# Editing a minibinder against primosomal replication protein N

Target, primosomal replication protein N from Pseudomonadota: MRGGSDNKLILAGEIVSLDPVRYSPAGIPIAKAILRHESRQSGQIMQCELMIAAQGENAEMLEKFKPGARIRVAGPITRASQNNRNLLMWIEHLTEE

Starting binder: SSEEEFFEAAEKFMKSKGFDAEIEISFDSSDEEEIKEFAREFIEQFSSFLGNEGEELLEKFFS

Modelled complex:
Amino acid sequence: MRGGSDNKLILAGEIVSLDPVRYSPAGIPIAKAILRHESRQSGQIMQCELMIAAQGENAEMLEKFKPGARIRVAGPITRASQNNRNLLMWIEHLTEE
Amino acid sequence: SSEEEFFEAAEKFMKSKGFDAEIEISFDSSDEEEIKEFAREFIEQFSSFLGNEGEELLEKFFS
Repeated sequence: MRGGSDNKLILAGEIVSLDPVRYSPAGIPIAKAILRHESRQSGQIMQCELMIAAQGENAEMLEKFKPGARIRVAGPITRASQNNRNLLMWIEHLTEE
Repeated sequence: SSEEEFFEAAEKFMKSKGFDAEIEISFDSSDEEEIKEFAREFIEQFSSFLGNEGEELLEKFFS
């Protein structure tokens, strides 16, 4: 069950890693990756990483990319699990940049 | 609301540091402890773009 938030984040970045695609009992593909957002400000490089996940058609799109590819993702962010403090985005929209 | 103001301020600060993203976060719950916990996790997740400002914003908008 998702955390109770109605939110949206739009973030562009580079795929750092892709987990092997998994499938739900109903055969729906589930893909997860790590996206790194990087910025250069005043000669400094600042980075953050976000776990991103997708189901269905978005998972099929995500799994075709390789580490190093640049994408733009949009979707809500939530906790990865009740006991995990890391945040995760469930992708609603994905485009290649 | 306090959470909306927090996330709006955080977004503006992060963008001033070069964060290229749009953030729109709201909650359909009145559980302030759950929302505050999420805000802390958000600060941790994006700490390279928030630095010490995240904690200052947390104190400002969440008692």

All structures and binding outcomes here are computed predictions, not measurements.

## Step 1: F19N+Q45F

The binder's loop residue Phe19 rests on target Leu11 and His37. Its Gln45, in helix 2, touches target Leu50 and Leu87 and hydrogen-bonds to the backbone of Glu49 and Leu87. Is F19N+Q45F likely to make the binder stickier?

Prediction: No, likely far less sticky, so the starting design remains the baseline. No reliable binding arrangement emerges. Lost packing at 19 or lost hydrogen bonds at 45 could be responsible.

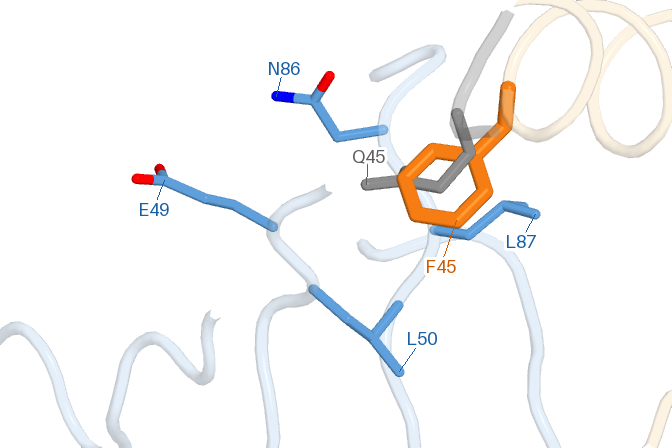
Q45F overlaid on the baseline pose near target Glu49, Leu50 and Leu87, with the old side chain gray, the new orange and target residues blue. Only one of the repeated predictions is pictured each time, with dashes for its possible hydrogen bonds; a bond that most other predictions lack is treated as absent in the text.

## Step 2: Q45E

This edit changes only binder Gln45, which bonds to the target backbone. True or false: relative to the baseline, Q45E would favor binding.

Prediction: False; it is expected to strongly disfavor binding and is dropped. The binder cannot be placed with confidence. Glutamate has glutamine's shape but is charged and lacks its hydrogen-bond donor, suggesting that this site needs the amide.

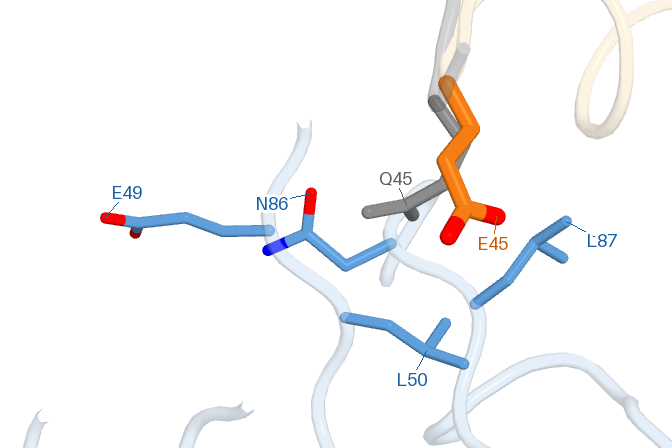
Q45E overlaid on the baseline pose near target Glu49, Leu50 and Leu87.

## Step 3: F19M

Suppose F19M replaces the binder's ring against target Leu11 and His37. What happens to binding?

Prediction: Modelled binding increases, and F19M joins the baseline. Met19 keeps the His37 contact. Binder Lys17 gains a hydrogen bond to target Ser39, and binder Asp20 gains backbone pairing with target Ala12, though binder Ala21 loses its packing on target Leu11. A flexible side chain may let the loop settle closer.

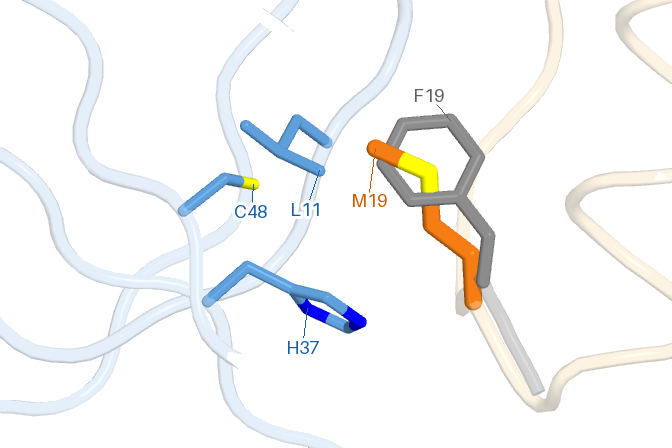
F19M with target Leu11, His37 and Cys48.

## Step 4: E24A+E44L

Glu24, in the binder's strand, pairs with the backbone of target Lys8 and lies against the similarly charged Asp6. Binder Glu44, in helix 2, forms a salt bridge with target Arg85. If built, would E24A+E44L beat the baseline?

Prediction: Probably not; they would be about even, so neither edit is kept. Ala24 retains the backbone bond, while Leu44 makes no lasting contact. Relieved repulsion may offset the lost bridge, or both may matter little.

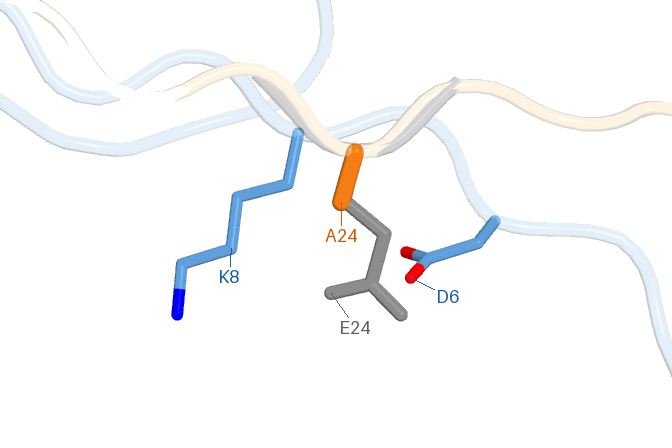
E24A with target Asp6 and Lys8.

## Step 5: E3S

Binder Glu3, in helix 1, has no stable contact with the target. What happens to affinity when E3S is introduced?

Prediction: Computed affinity rises, and E3S is carried forward. Ser3 makes no stable contact either, so the contacts do not explain the gain.

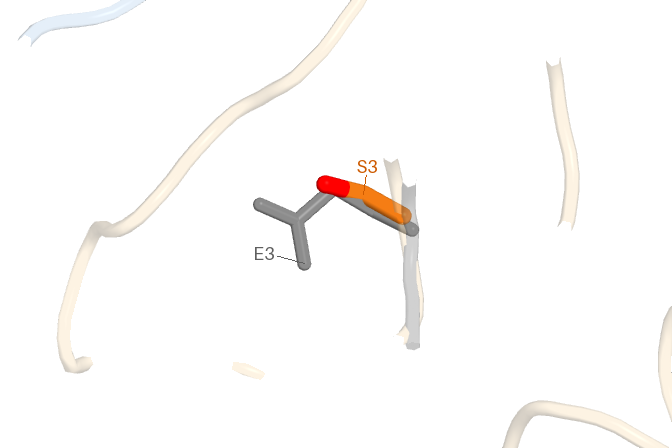
E3S, with no target residue near enough to show.

## Step 6: E24D

Binder Glu24 bonds to target Lys8, backbone to backbone. How does the E24D variant compare with the baseline in affinity?

Prediction: It is expected to match closely and is not kept. Asp24 pairs with target Asn7 as well as Lys8 but sits near the negative Asp6, effects that may cancel.

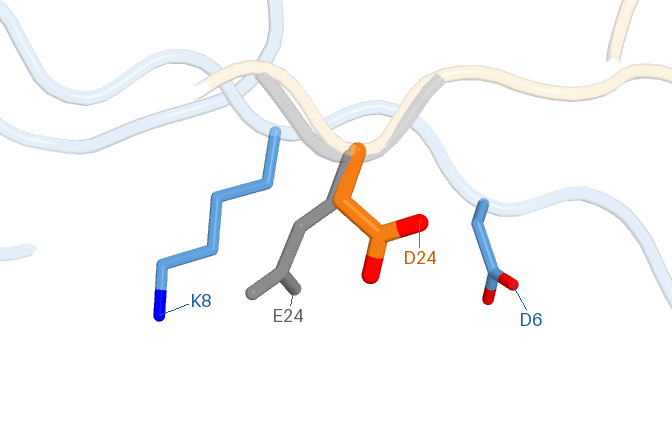
E24D with target Asp6 and Lys8.

## Step 7: E41A

Binder Glu41, in helix 2, lies against target Arg79 in a salt bridge. Is E41A likely to make the binder stickier?

Prediction: No, likely unchanged, and the baseline stands. Ala41 touches target Arg85 and Leu87, and binder Phe38 reaches target Thr78. This packing may make up for the missing bridge.

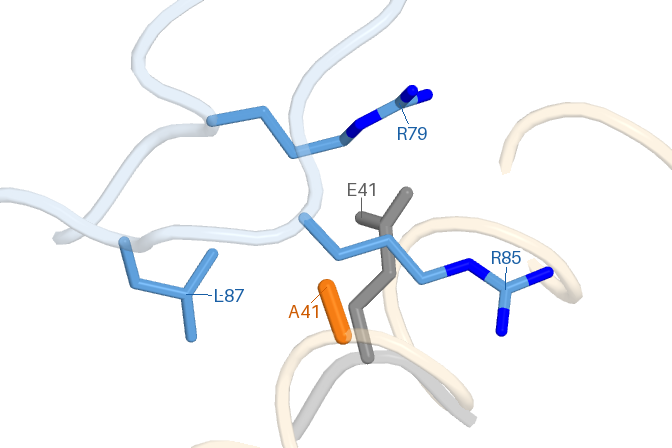
E41A with target Arg79, Arg85 and Leu87.

## Step 8: D20L+E44K

The binder's loop residue Asp20 makes backbone hydrogen bonds with target Ala12 and His37 and a salt bridge with Arg72. Binder Glu44 pairs with target Arg85. True or false: D20L+E44K would favor binding.

Prediction: False; the pair is expected to strongly disfavor binding and is discarded. Leu20 keeps only the His37 bond, Lys44 finds no steady partner, and binder Lys17 loses its bond to target Ser39. Removing acids that face arginines plausibly hurts, and lysine may add repulsion, but neither edit is tested alone.

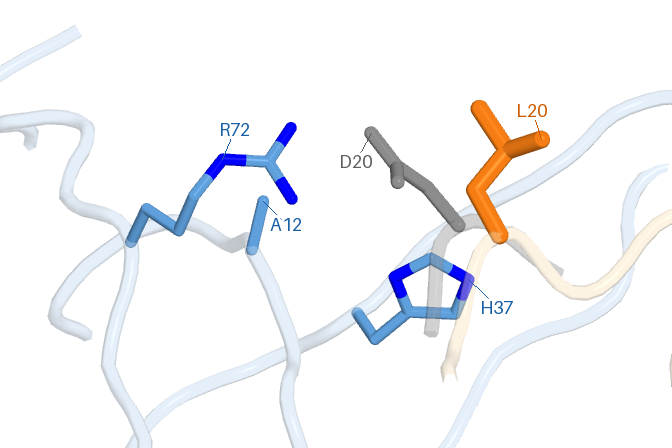
D20L with target Ala12, His37 and Arg72.

## Step 9: A21L

Ala21, in the binder's strand, only grazes target Leu9, Ile10 and Leu11. If A21L is introduced, what happens to binding?

Prediction: Modelled binding stays put, as does the baseline. Leu21 rests against target Leu9, but that contact apparently brings little net benefit.

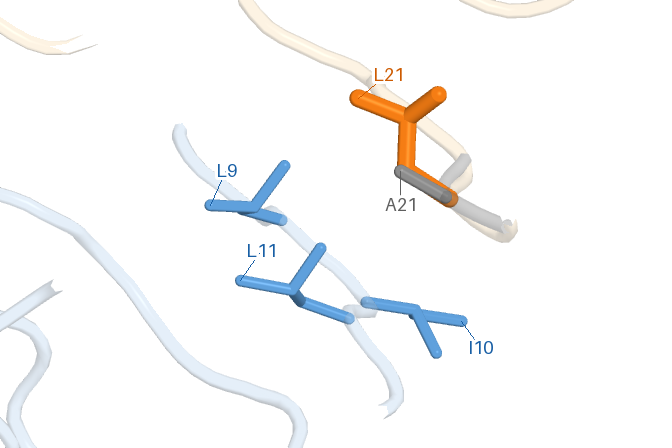
A21L with target Leu9, Ile10 and Leu11.

## Step 10: F27M

Binder Phe27, in the loop after the strand, brushes target Ser5, Asp6 and Asn7. If built, would the F27M variant beat the baseline?

Prediction: Probably not; they would be even, and Phe27 stays. Met27 skims only Ser5, suggesting that another large hydrophobic residue can stand in for the ring.

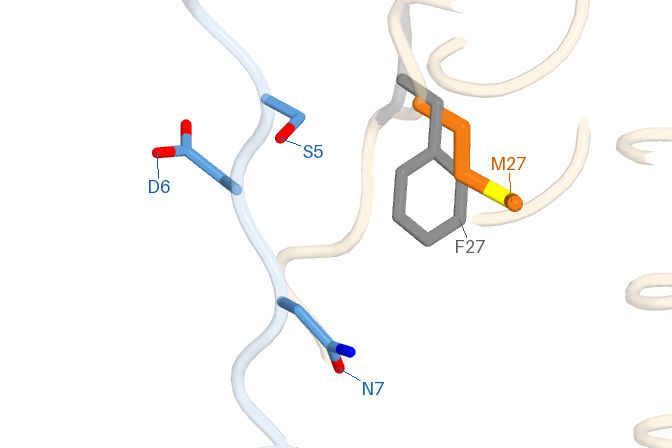
F27M with target Ser5, Asp6 and Asn7.

## Step 11: F27H

The same binder Phe27, lightly touching target Ser5 through Asn7, becomes a more polar ring. What happens to affinity with F27H?

Prediction: Computed affinity falls, and the edit is dropped. His27 has no persistent contact, and binder Asp20 stops packing against target Ala12. Since methionine is tolerated, hydrophobic character may matter here, perhaps to support the binder's own fold.

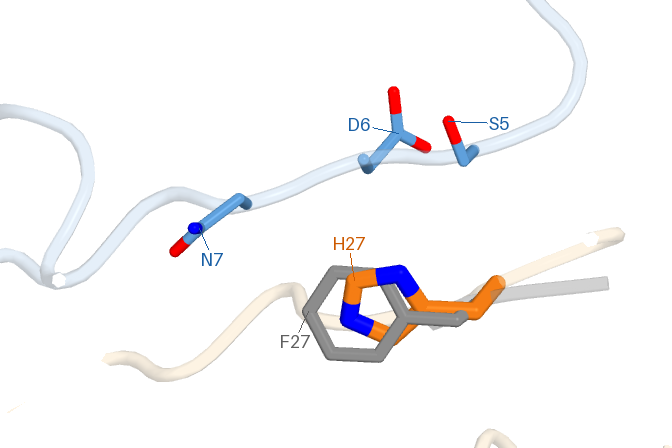
F27H with target Ser5, Asp6 and Asn7.

## Step 12: I25S+S48M

The binder's strand residue Ile25 leans on target Ile77, and its helix 2 residue Ser48 hydrogen-bonds to the backbone of target Gln47. How does I25S+S48M compare with the baseline in affinity?

Prediction: It is expected to fall far short and is set aside. No dependable complex emerges. The edits remove a hydrophobic side chain and a bonding hydroxyl, and either loss could be the cause.

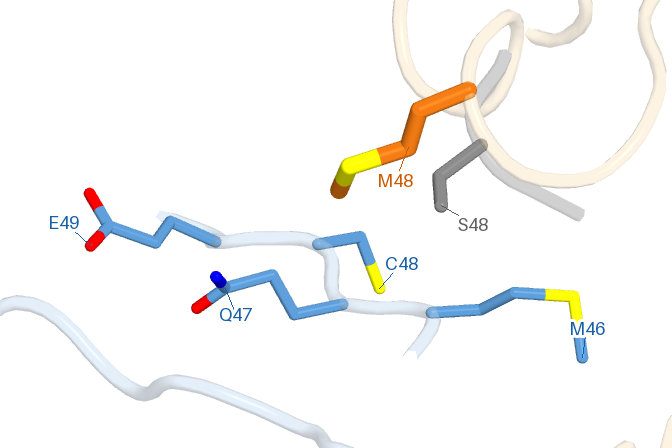
S48M overlaid on the baseline pose near target Met46, Gln47, Cys48 and Glu49.

## Step 13: D28Y

The binder's loop residue Asp28 lies against target Gly3 and Gly4. Is D28Y likely to make the binder stickier?

Prediction: No, likely less sticky, so Asp28 stays. Tyr28 packs only against Gly4. This glycine-rich target loop probably offers no pocket for a large ring.

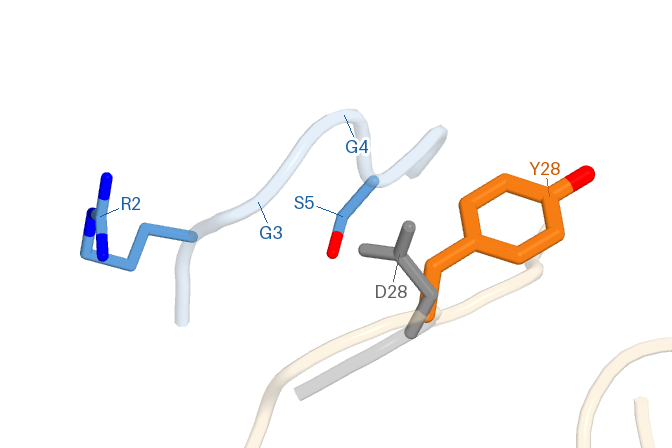
D28Y with target Arg2, Gly3, Gly4 and Ser5.

## Step 14: E37Q

Binder Glu37, in helix 2, forms a salt bridge with target Arg85. True or false: E37Q would favor binding.

Prediction: False; binding is expected to be essentially unaffected, and the edit is not kept. Gln37 just reaches target Arg79, and binder Glu44 also loses its bridge to Arg85. These charge pairs may be too exposed to water to contribute much.

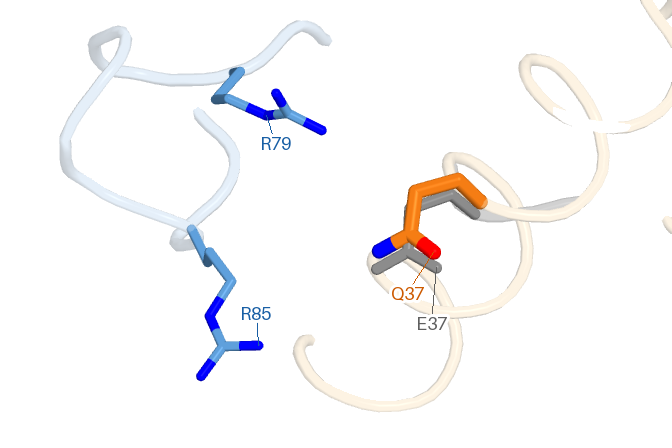
E37Q with target Arg79 and Arg85.

## Step 15: F42W

Binder Phe42, in helix 2, sits against target Ile77. Suppose F42W is introduced: what happens to binding?

Prediction: Modelled binding decreases sharply, so Phe42 remains. Trp42 contacts target Leu87 instead, while binder Ile25 loses target Ile77 and binder Asp20 loses target Ala12. The larger ring probably disturbs a close fit.

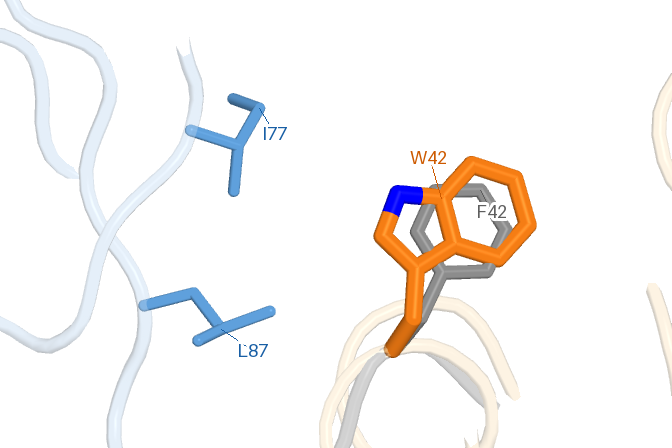
F42W with target Ile77 and Leu87.

## Step 16: E24A

Binder Glu24, paired through its backbone with target Lys8, now becomes alanine with no accompanying edit. If built, would the E24A variant beat the baseline?

Prediction: Probably not; they would be level, and the baseline is unchanged. Ala24 keeps the same bond, which suggests that the backbone does the work here.

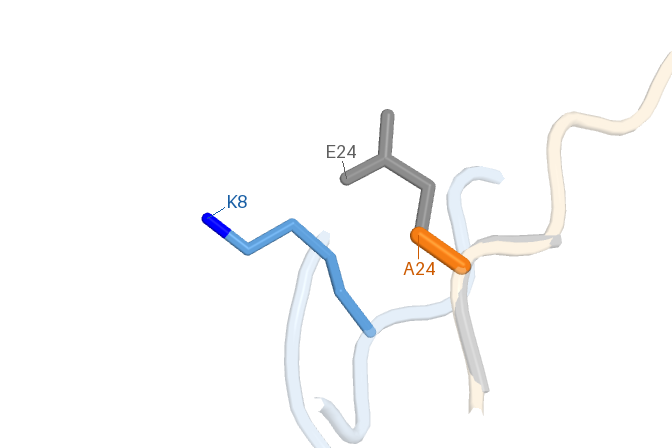
E24A with target Lys8.

## Step 17: A21V+I23V

In the binder's strand, Ala21 makes glancing contact with target Leu9 through Leu11, as Ile23 does with target Lys8 and Leu9. What happens to affinity with A21V+I23V?

Prediction: Computed affinity rises, and both edits enter the baseline. Val21 packs against target Leu9 and Leu11, and Val23 against Leu9, although binder Asp20 loses its contacts with target Ala12. Valine favors strands and may fit these leucines more snugly, but the credit belongs to the pair.

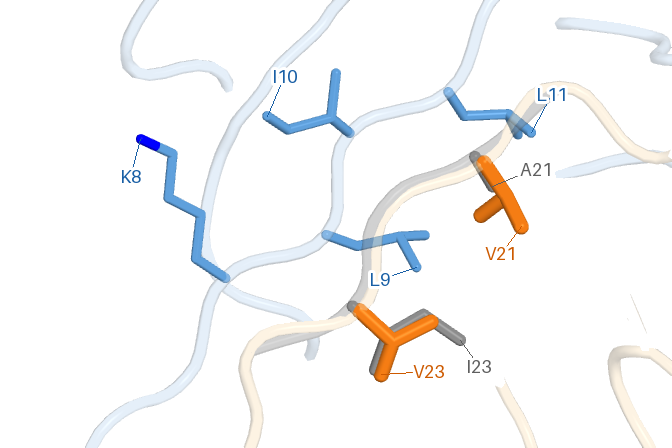
A21V+I23V with target Lys8, Leu9, Ile10 and Leu11.

## Step 18: E24D

Beside the new valines, binder Glu24 still pairs with the backbone of target Lys8. How does E24D compare with this baseline in affinity?

Prediction: It is expected to match closely and is not adopted. Asp24 keeps the bond and touches the like-charged target Asp6, while binder Ile25 gains contact with target Asn7. Again, the side chain seems to matter little.

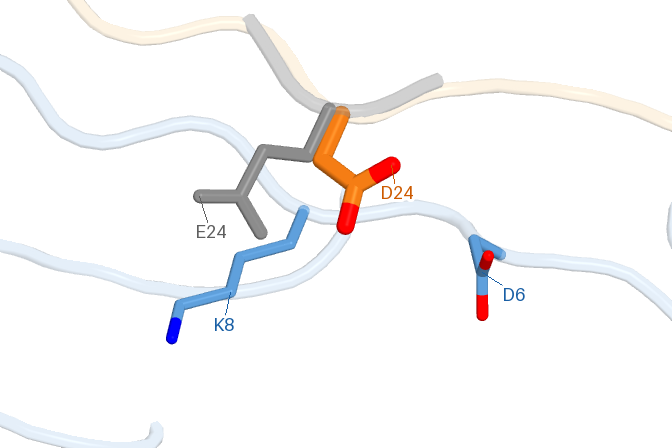
E24D with target Asp6 and Lys8.

## The final design: E3S+F19M+A21V+I23V

The best design, predicted to bind far better than the start, is: SSSEEFFEAAEKFMKSKGMDVEVEISFDSSDEEEIKEFAREFIEQFSSFLGNEGEELLEKFFS

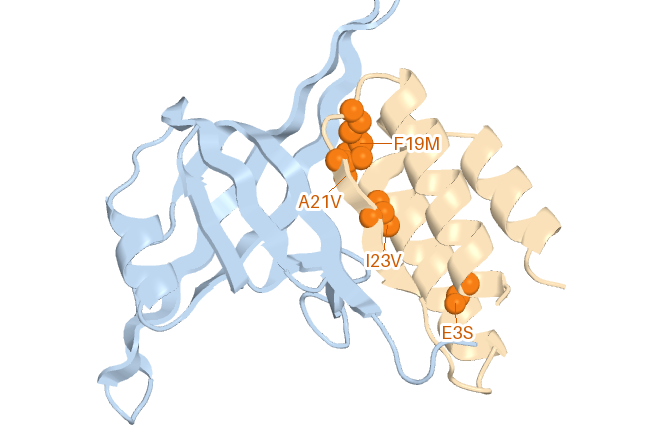
The final complex, with the target pale blue, the binder pale orange and side chains that differ from the start as orange spheres.

## What this target wants

The predictions favor a binder strand whose backbone at 22, 24 and 26 pairs with target Ile10, Lys8 and Asp6. Valines at binder 21 and 23 together suit target Leu9 and Leu11, while 24 accepts glutamate, aspartate or alanine. In the preceding binder loop, methionine is preferred to phenylalanine at 19, beside an Asp20 that reaches target Arg72. Serine is favored at binder position 3 for no visible reason.

In helix 2, the predictions favor the Gln45 amide against the target backbone and Phe42 against target Ile77. Binder Phe38, Phe46 and Phe49 also pack against the target but are untested. Salt bridges from binder 37, 41 and 44 appear less important.

In the binder, the predictions argue against an acid at 45, tryptophan at 42, histidine at 27 and tyrosine at 28. They also strongly disfavor F19N+Q45F, D20L+E44K and I25S+S48M, though only as pairs.